# Tuning a minibinder against a sigma-70 factor

The target, from the RNA polymerase factor sigma-70 of Phycisphaerae: MKGLFAVTEPRSHDGQEVFEILVREHAGMLTAYLHSLLNNTSDVDDLFQETMVVAWRRLDDYDRARPFGLWLRGIARNLVLAHYRKGTSAPKWYSPEVLDALDTRFETLASDQGETFRERVDALLGCIQKLSDRLRQVIELAYGRGMSLRDIALTLNEQEVAVRKRAQRARNQLYNCLQNLNG

The starting binder, a 69-residue miniprotein: MRRLSFEERLARVLRDFLRELARSMDRRVPFMFGGREFEVPPGGDVEAPIDEAVAFIARRWRRDDDDDR

Folding the sequences together gives this model.
């Protein structure tokens, strides 16, 4: 399990795409949480992206017994508080006590998808097995062997642009498969 | 539609939070959400327009392409 999502060794660009699928499942909750704490949409978008970057870099720190969405929300919370210290005013209602009340209310949304990170990875692996042989091959070479799309294209004797499009189709099918399992 | 959508669950979360905020404050405070400003009166009802703000967030998060139903 650690080999697929380990952050202590930099992963290939293509391995990062699988992580993006897992974070996308929580995008609605994260966006709403950030909108509750920030005054403008540009800051929301920026901190959402920074949350994804931090989560990717610190994936080995994630306690796999916790719901993944709660871990992501905790990262976003810390980034918002750091953002306030850099000169952006906190909301006028802000206090540690009121923020804790907001966090408590958001816990149901953050955990509502109901699965630990391990359960999400297992679901993703199951979805990979449902791909066509050609789509699965590209995913397995990218994730299992850490190959770049260029090296995959050379190995398969195909054009890089064709491999890139196939990888994108595979990613989209994995996203749709995971969405259907969540209902 | 026995199951609540994400939008309905979000609206409940925000409404419950705003009611708690209204009970805890002695004065009107602004609450920003989805680019909209709400006035939260002390002890008051903050029902409107939370559903509109939630719908705005849902559309922005899903992108306009997802609304081609």
């Amino acid at each position: 399990m650690k080999g697929l999502f380990a952050v202590t060794e930099p992963r290939s660009h293509d391995g990062q795409e699988v992580f993006e699928i897992l974070v996308r499942e929580h995008a609605g909750m994260l966006t709403a949480y950030l909108h509750s704490l920030l005054n403008n949409t540009s800051d929301v978008d920026d901190l959402f992206q920074e949350t994804m970057v931090v989560a990717w870099r610190r994936l080995d720190d994630y306690d796999r017994a916790r719901p993944f969405g709660l871990w992501l929300r905790g990262i976003a919370r810390n980034l918002v508080l750091a953002h306030y210290r850099k000169g952006t005013s906190a909301p006028k209602w802000y206090s540690p006590e009121v923020l804790d009340a907001l966090d408590t209310r958001f816990e149901t949304l953050a955990s509502d998808q109901g699965e630990t990170f391990r359960e999400r990875v297992d679901a993703l692996l199951g979805c990979i097995q449902k791909l066509s042989d050609r789509l699965r091959q590209v995913i397995e070479l990218a994730y299992g062997r850490g190959m770049s799309l260029r090296d995959i294209a050379l190995t398969l004797n195909e054009q890089e642009v064709a491999v890139r499009k196939r990888a994108q189709r595979a990613r989209n099918q994995l996203y749709n498969c995971l969405q259907n399992l969540n209902g | 539609m026995r199951r609540l959508s994400f939008e309905e669950r979000l609206a409940r979360v925000l409404r419950d939070f705003l009611r708690e905020l209204a009970r805890s404050m002695d004065r009107r405070v602004p609450f920003m959400f989805g680019g909209r400003e709400f006035e939260v009166p002390p002890g008051g009802d903050v029902e409107a327009p939370i559903d509109e703000a939630v719908a705005f967030i849902a559309r922005r998060w899903r992108r306009d392409d997802d609304d081609d139903r």

The site combines a largely hydrophobic surface (target Ala32, Trp93, Leu102, Phe106 and Leu109) with polar and charged neighbors such as His35, Asp45, Lys92 and Arg105. The binder meets it with two helices and the strand and loops between them.

All structures and binding effects here come from computation, and none has been tested experimentally. Each design makes replacements in the template, the best binder so far, and is compared with it.

## p.Pro30Arg

Incorporating p.Pro30Arg is predicted to reduce affinity sharply. The binder's loop proline rests against target Lys92, whereas the arginine variant finds no reliable binding position. Lost loop rigidity or repulsion between positive charges may contribute.

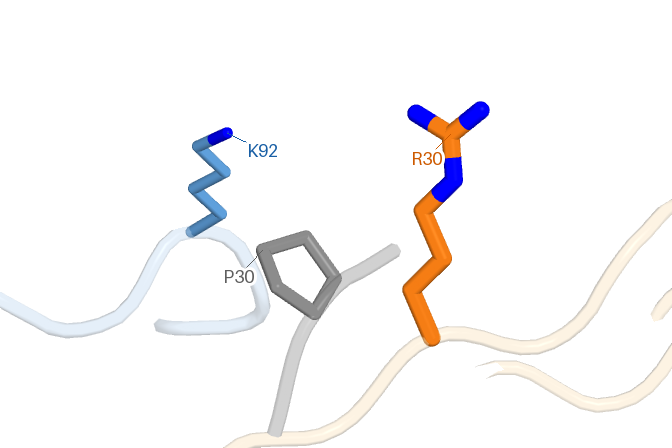
p.Pro30Arg beside target Lys92, with the old side chain gray, the new one orange and target residues blue. These views use one predicted model apiece and draw its polar contacts as dashes; the description keeps to bonds found in a majority of the models.

## p.Leu10Gln, p.Asp16Glu and p.Trp61Val

This trio appears highly detrimental to modeled binding, and its placement is uncertain. In the template, Leu10 nestles against target Ala32, Phe106 and Leu109, Asp16 meets target Arg105, and Trp61 covers target Ala27 and Gly28. Polar glutamine and small valine plausibly weaken hydrophobic packing, though their effects cannot be separated.

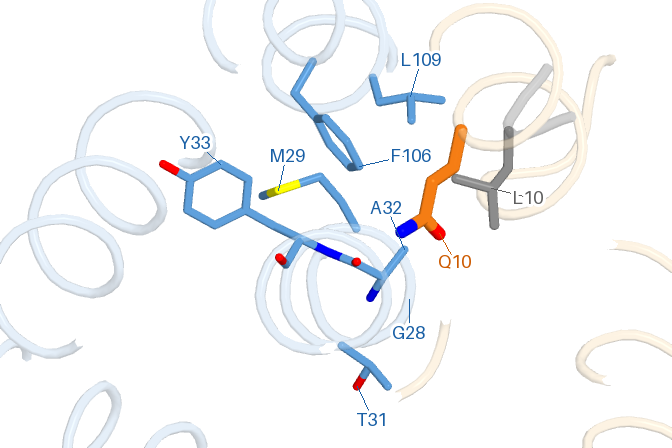
p.Leu10Gln overlaid on the template's pose, near target Ala32, Phe106 and Leu109.

## p.Phe6Leu, p.Phe31Asp and p.Phe33Val

Adding these replacements should make predicted binding much weaker. Three aromatic rings disappear together: Phe6 from target Gly28, Met29 and Leu109, Phe31 from target Ser36 and Trp93, and Phe33 from target Ala32, His35 and Ser36. No convincing complex emerges, perhaps because too much nonpolar surface is lost at once.

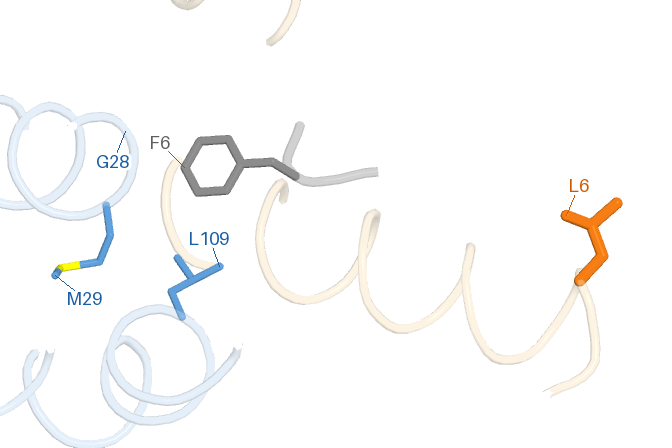
p.Phe6Leu overlaid on the template's pose, with target Gly28, Met29 and Leu109.

## p.Val13Ser, p.Leu14Met and p.Glu20Ala

Incorporating this set is expected to reduce affinity, and leaves the binding position in doubt. Val13 lies against target Arg105, Phe106 and Leu109, Glu20 forms a salt bridge with that arginine, and Leu14 only grazes target Ser36. Serine offers less packing and alanine no charge, so either could matter.

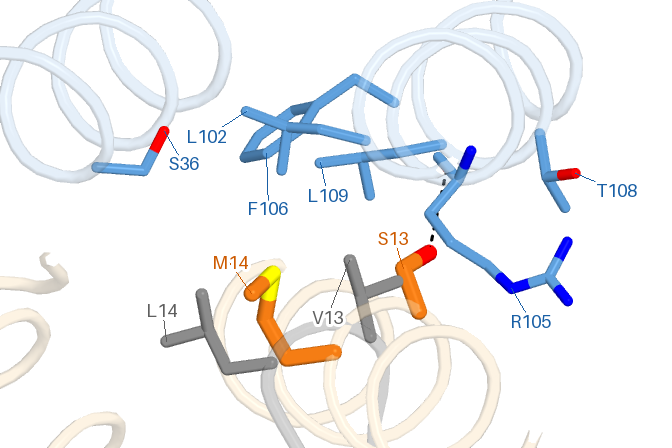
p.Val13Ser and p.Leu14Met among target Ser36, Arg105, Phe106 and Leu109.

## p.Phe6Asp, p.Asp16Arg and p.Ile57Leu

The combination appears severely detrimental to computed binding, with no dependable pose. Aspartate brings charge to Phe6's nonpolar contacts, arginine puts a like charge beside target Arg105, and leucine reshapes the side chain touching target His35. The first two look less suitable chemically, but neither is isolated.

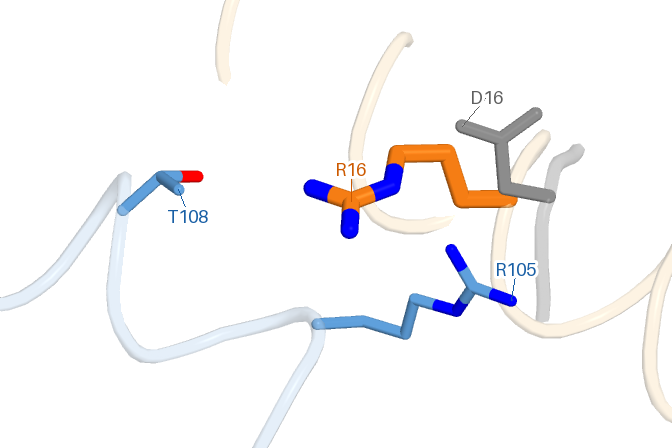
p.Asp16Arg overlaid on the template's pose, near target Arg105 and Thr108.

## p.Met32Glu, p.Asp67Arg and p.Asp68Arg

Adding these replacements should make predicted binding much tighter, and this design becomes the template. Met32 only brushes the target, whereas Glu32 hydrogen-bonds to the backbone of target Lys92 and, through its own backbone, to target Trp93. At the end of the second helix, two unengaged aspartates become arginines that form salt bridges with target Asp45. Arg68 also leans on target Thr31 and Phe48.

The binder shifts, pairing its Glu37 with target Lys92 while its Arg9 loses a salt bridge to target Asp112. Better charge matching probably helps, though the gain belongs to the set.

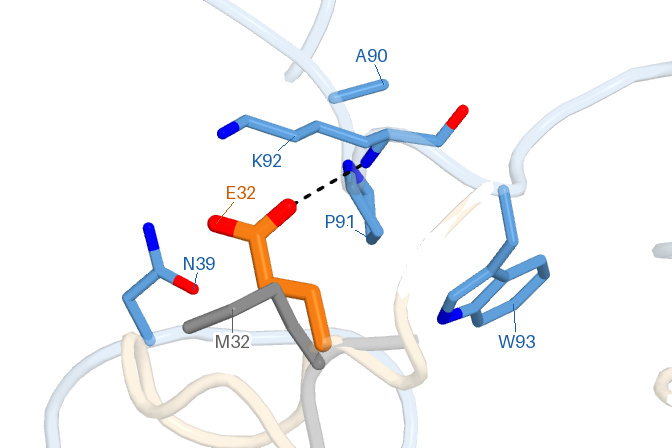
p.Met32Glu near target Pro91, Lys92 and Trp93, with the old binder overlaid on the new pose.

## p.Arg60Gln

Incorporating p.Arg60Gln is predicted to cut affinity substantially. Both side chains touch target His35, but glutamine drops arginine's hydrogen bond to the backbone of target Asn39. Binder Trp61 also loses its hold on target Thr31. Arginine's reach and hydrogen-bond donors seem to steady this region.

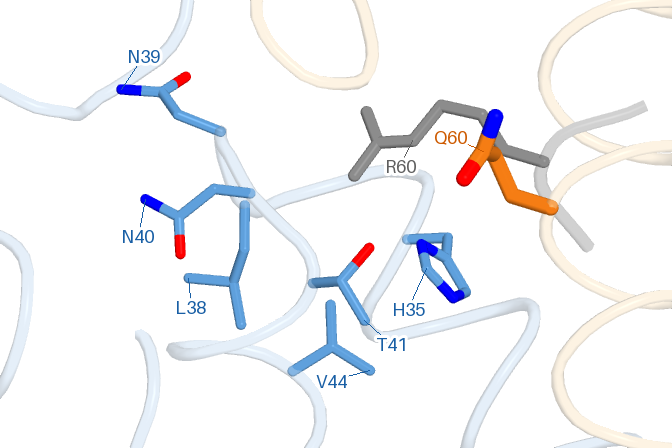
p.Arg60Gln with target His35, Leu38 and Asn39.

## p.Arg67His

In the model, p.Arg67His appears strongly detrimental to binding. Histidine, shorter and mostly neutral, fails to keep the salt bridge to target Asp45. The binder moves, and its Glu32 loses the hydrogen bonds to target Lys92 and Trp93, suggesting that the bridge helps position the whole binder.

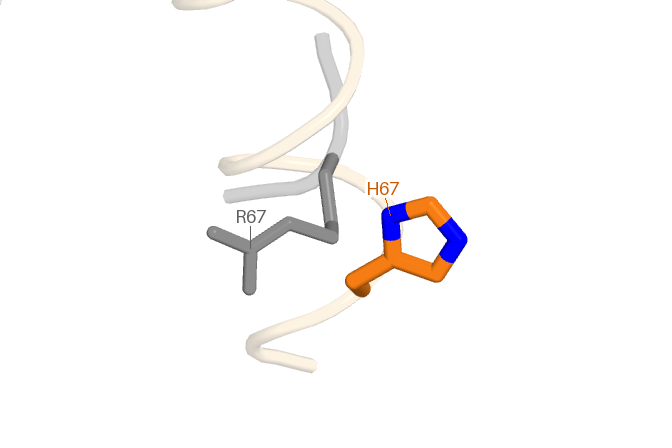
p.Arg67His with the old binder overlaid on the new pose, and no target residue close enough to draw.

## p.Phe33Leu

Adding p.Phe33Leu should make predicted binding tighter, so it joins the template. The strand's phenylalanine contacts target Ser36 and Trp93, while leucine scarcely reaches Ser36. However, binder Gly34 gains a backbone hydrogen bond with target Ser36, and binder Arg60 gains one to the backbone of target His35. Although binder Gly35 loses its bond to target Asn39, the smaller side chain may let the neighboring loop settle better.

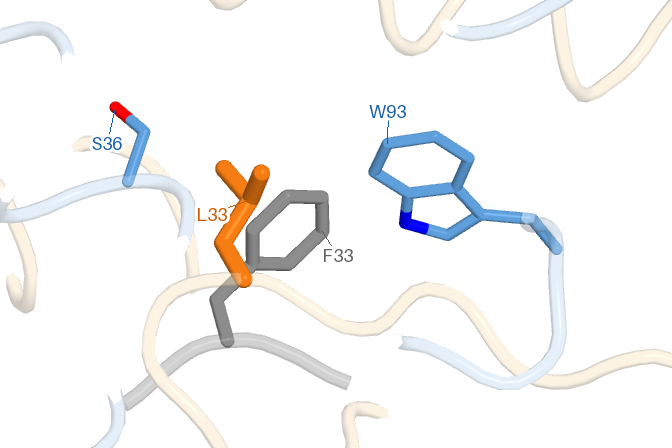
p.Phe33Leu beside target Ser36 and Trp93.

## p.Leu10Trp

Incorporating p.Leu10Trp is expected to lower affinity. Tryptophan keeps leucine's contacts with target Ala32, Phe106 and Leu109 and adds a hydrogen bond to target Ser36. Yet binder Leu14, Asp16 and Val29 lose contact with target Phe106, Arg105 and Lys92, respectively. The bulky ring may cost its neighbors more than it contributes.

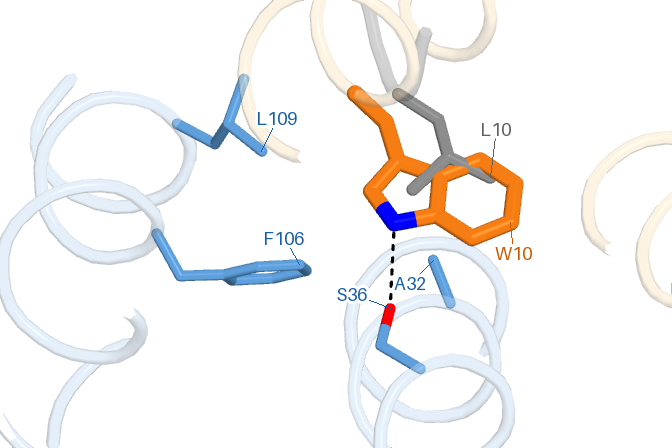
p.Leu10Trp among target Ala32, Ser36, Phe106 and Leu109.

## p.Arg9Ile

p.Arg9Ile appears very detrimental to modeled binding, leaving no trustworthy pose. Arg9, in the first helix, only skims target Thr108 and Leu109, so its contacts do not explain the loss.

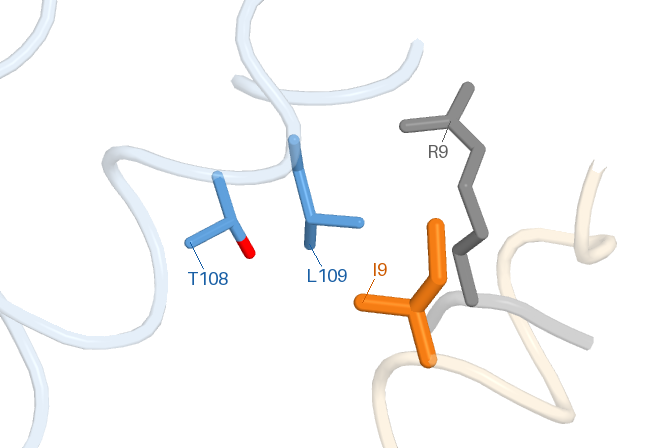
p.Arg9Ile overlaid on the template's pose, near target Thr108 and Leu109.

## p.Asp65Gln

Adding p.Asp65Gln should leave predicted binding about the same, and it is not retained. Aspartate has no lasting target contact, while glutamine hydrogen-bonds to target Thr31. Binder Arg68 meanwhile slips off target Thr31 and Phe48, and binder Val29 off target Lys92, so gains and losses may cancel.

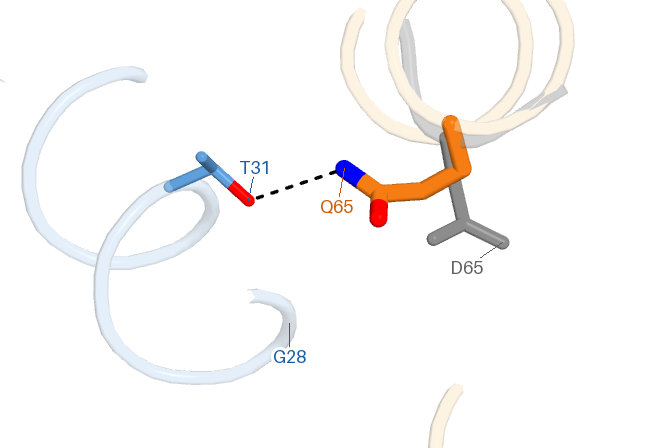
p.Asp65Gln near target Gly28 and Thr31.

## p.Phe17His

Incorporating p.Phe17His is predicted to reduce affinity greatly, with no clear binding position. From the first helix, phenylalanine fits against target Trp93, Val98 and Leu102. Histidine is also aromatic, but it is smaller and polar, probably a poor match for this oily patch.

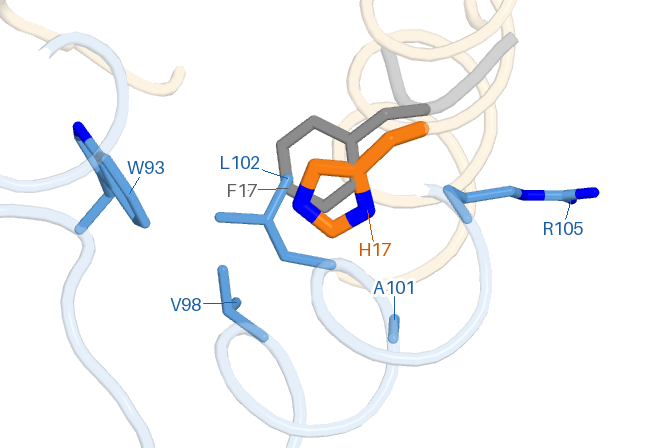
p.Phe17His among target Trp93, Val98 and Leu102.

## p.Leu10Tyr, p.Pro30Arg and p.Gly44Ala

Together these appear inconsequential for computed binding, so the template stays. Tyr10 preserves leucine's packing and hydrogen-bonds to target Ser36 and the Ala32 backbone. Arg30 sits near the like charge of target Lys92, and binder position 44 stays out of contact. Binder Leu14 and Val29 lose packing, as they do with tryptophan at position 10. The even result may conceal opposing effects.

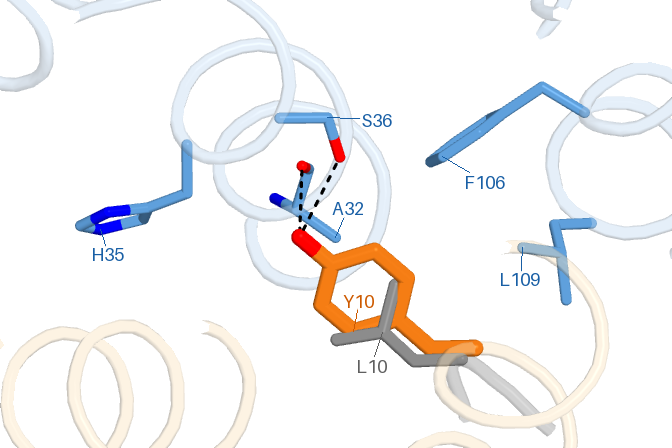
p.Leu10Tyr with target Ala32, Ser36, Phe106 and Leu109.

## p.Pro30Arg in the current template

Adding p.Pro30Arg alone should make predicted binding far weaker. Proline's contact with target Lys92 vanishes, binder Val29 leaves target Lys92 and Trp93, and binder Gly34 loses its bond to target Ser36. Proline may hold the loop in shape. The preceding design's other replacements apparently compensate, though the contacts do not establish how.

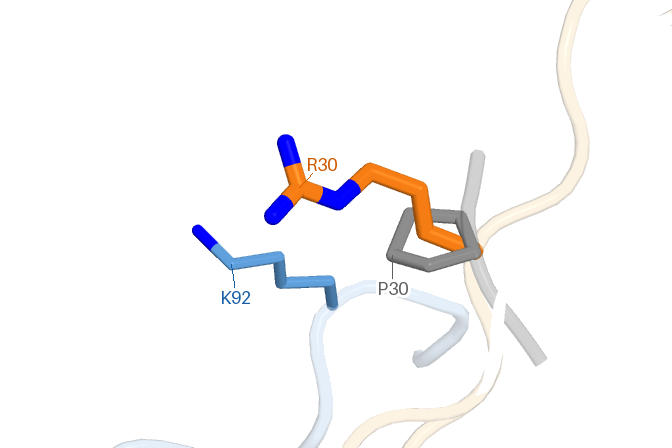
p.Pro30Arg beside target Lys92.

## p.Val13Arg, p.Gly34Leu and p.Arg60Ser

Incorporating this trio is expected to reduce affinity steeply, and no credible pose remains. Arginine replaces a compact side chain beside the positive target Arg105, and leucine restricts the loop that bonds to target Ser36. Serine is likely too short for Arg60's hydrogen bonds to target His35, Leu38 and Asn39. Any of these could contribute.

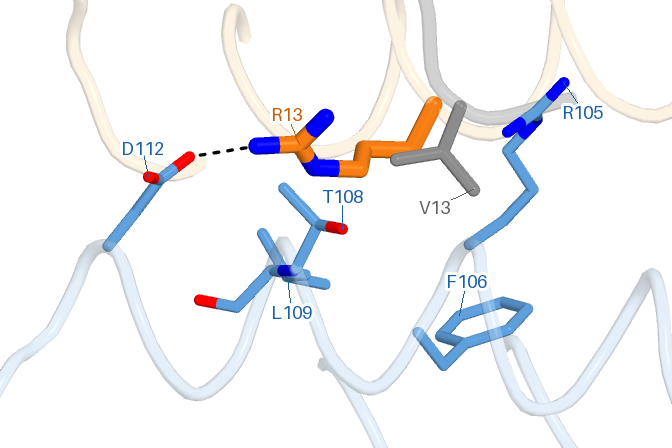
p.Val13Arg among target Arg105, Phe106, Leu109 and Asp112.

## p.Leu33Phe, p.Arg67Asp and p.Arg68Asp

These reversions appear highly detrimental to modeled binding. Both arginines' salt bridges to target Asp45 disappear and the binder shifts: Asp68 meets target Gln168, and Phe33 returns to target Ala32, His35 and Ser36. Only Glu32 now differs from the start, so it seems insufficient by itself to sustain the template's predicted affinity.

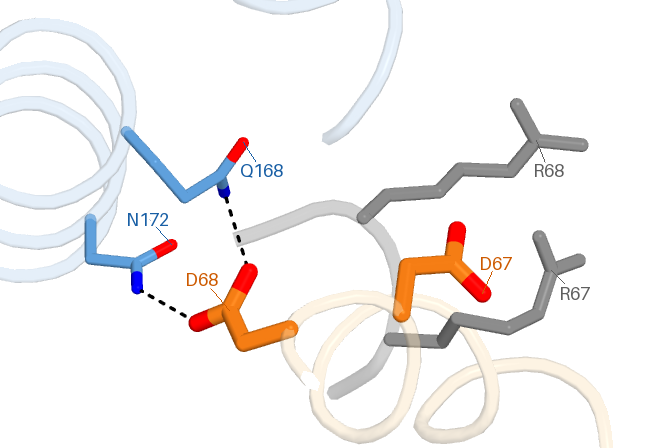
p.Arg67Asp and p.Arg68Asp near target Gln168 and Asn172, with the old binder overlaid on the new pose.

## The final binder

The best design carries p.Met32Glu, p.Phe33Leu, p.Asp67Arg and p.Asp68Arg. It is predicted to bind far better than the start, with a confidently modeled interface.

Its sequence: MRRLSFEERLARVLRDFLRELARSMDRRVPFELGGREFEVPPGGDVEAPIDEAVAFIARRWRRDDDRRR

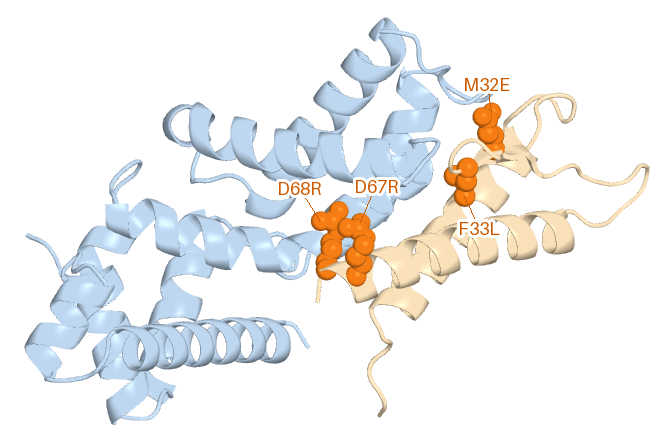
The final complex, with the target pale blue, the binder pale orange and side chains that differ from the start as orange spheres.

## What this target wants

The predictions favor a nonpolar face on the binder's first helix: Phe6, Leu10 and Val13 against the target surface around Ala32, Phe106 and Leu109, and Phe17 against target Trp93, Val98 and Leu102. In the binder's middle, they favor proline at 30, leucine at 33, and glycine at 34 bonding to target Ser36. Binder Glu32 and Glu37 both engage target Lys92.

On the second helix, they favor long, positive side chains: Arg60 for the target backbone from His35 to Asn39, and Arg67 and Arg68 for target Asp45. Between them, binder Trp61 covers target Gly28, Thr31 and Ala32.

The models argue against shortening Arg60 or Arg67, putting acids at 67 and 68, and introducing isoleucine at 9, tryptophan at 10, histidine at 17 or arginine alone at 30. An extra hydrogen bond offers little predicted benefit when the surrounding packing is lost.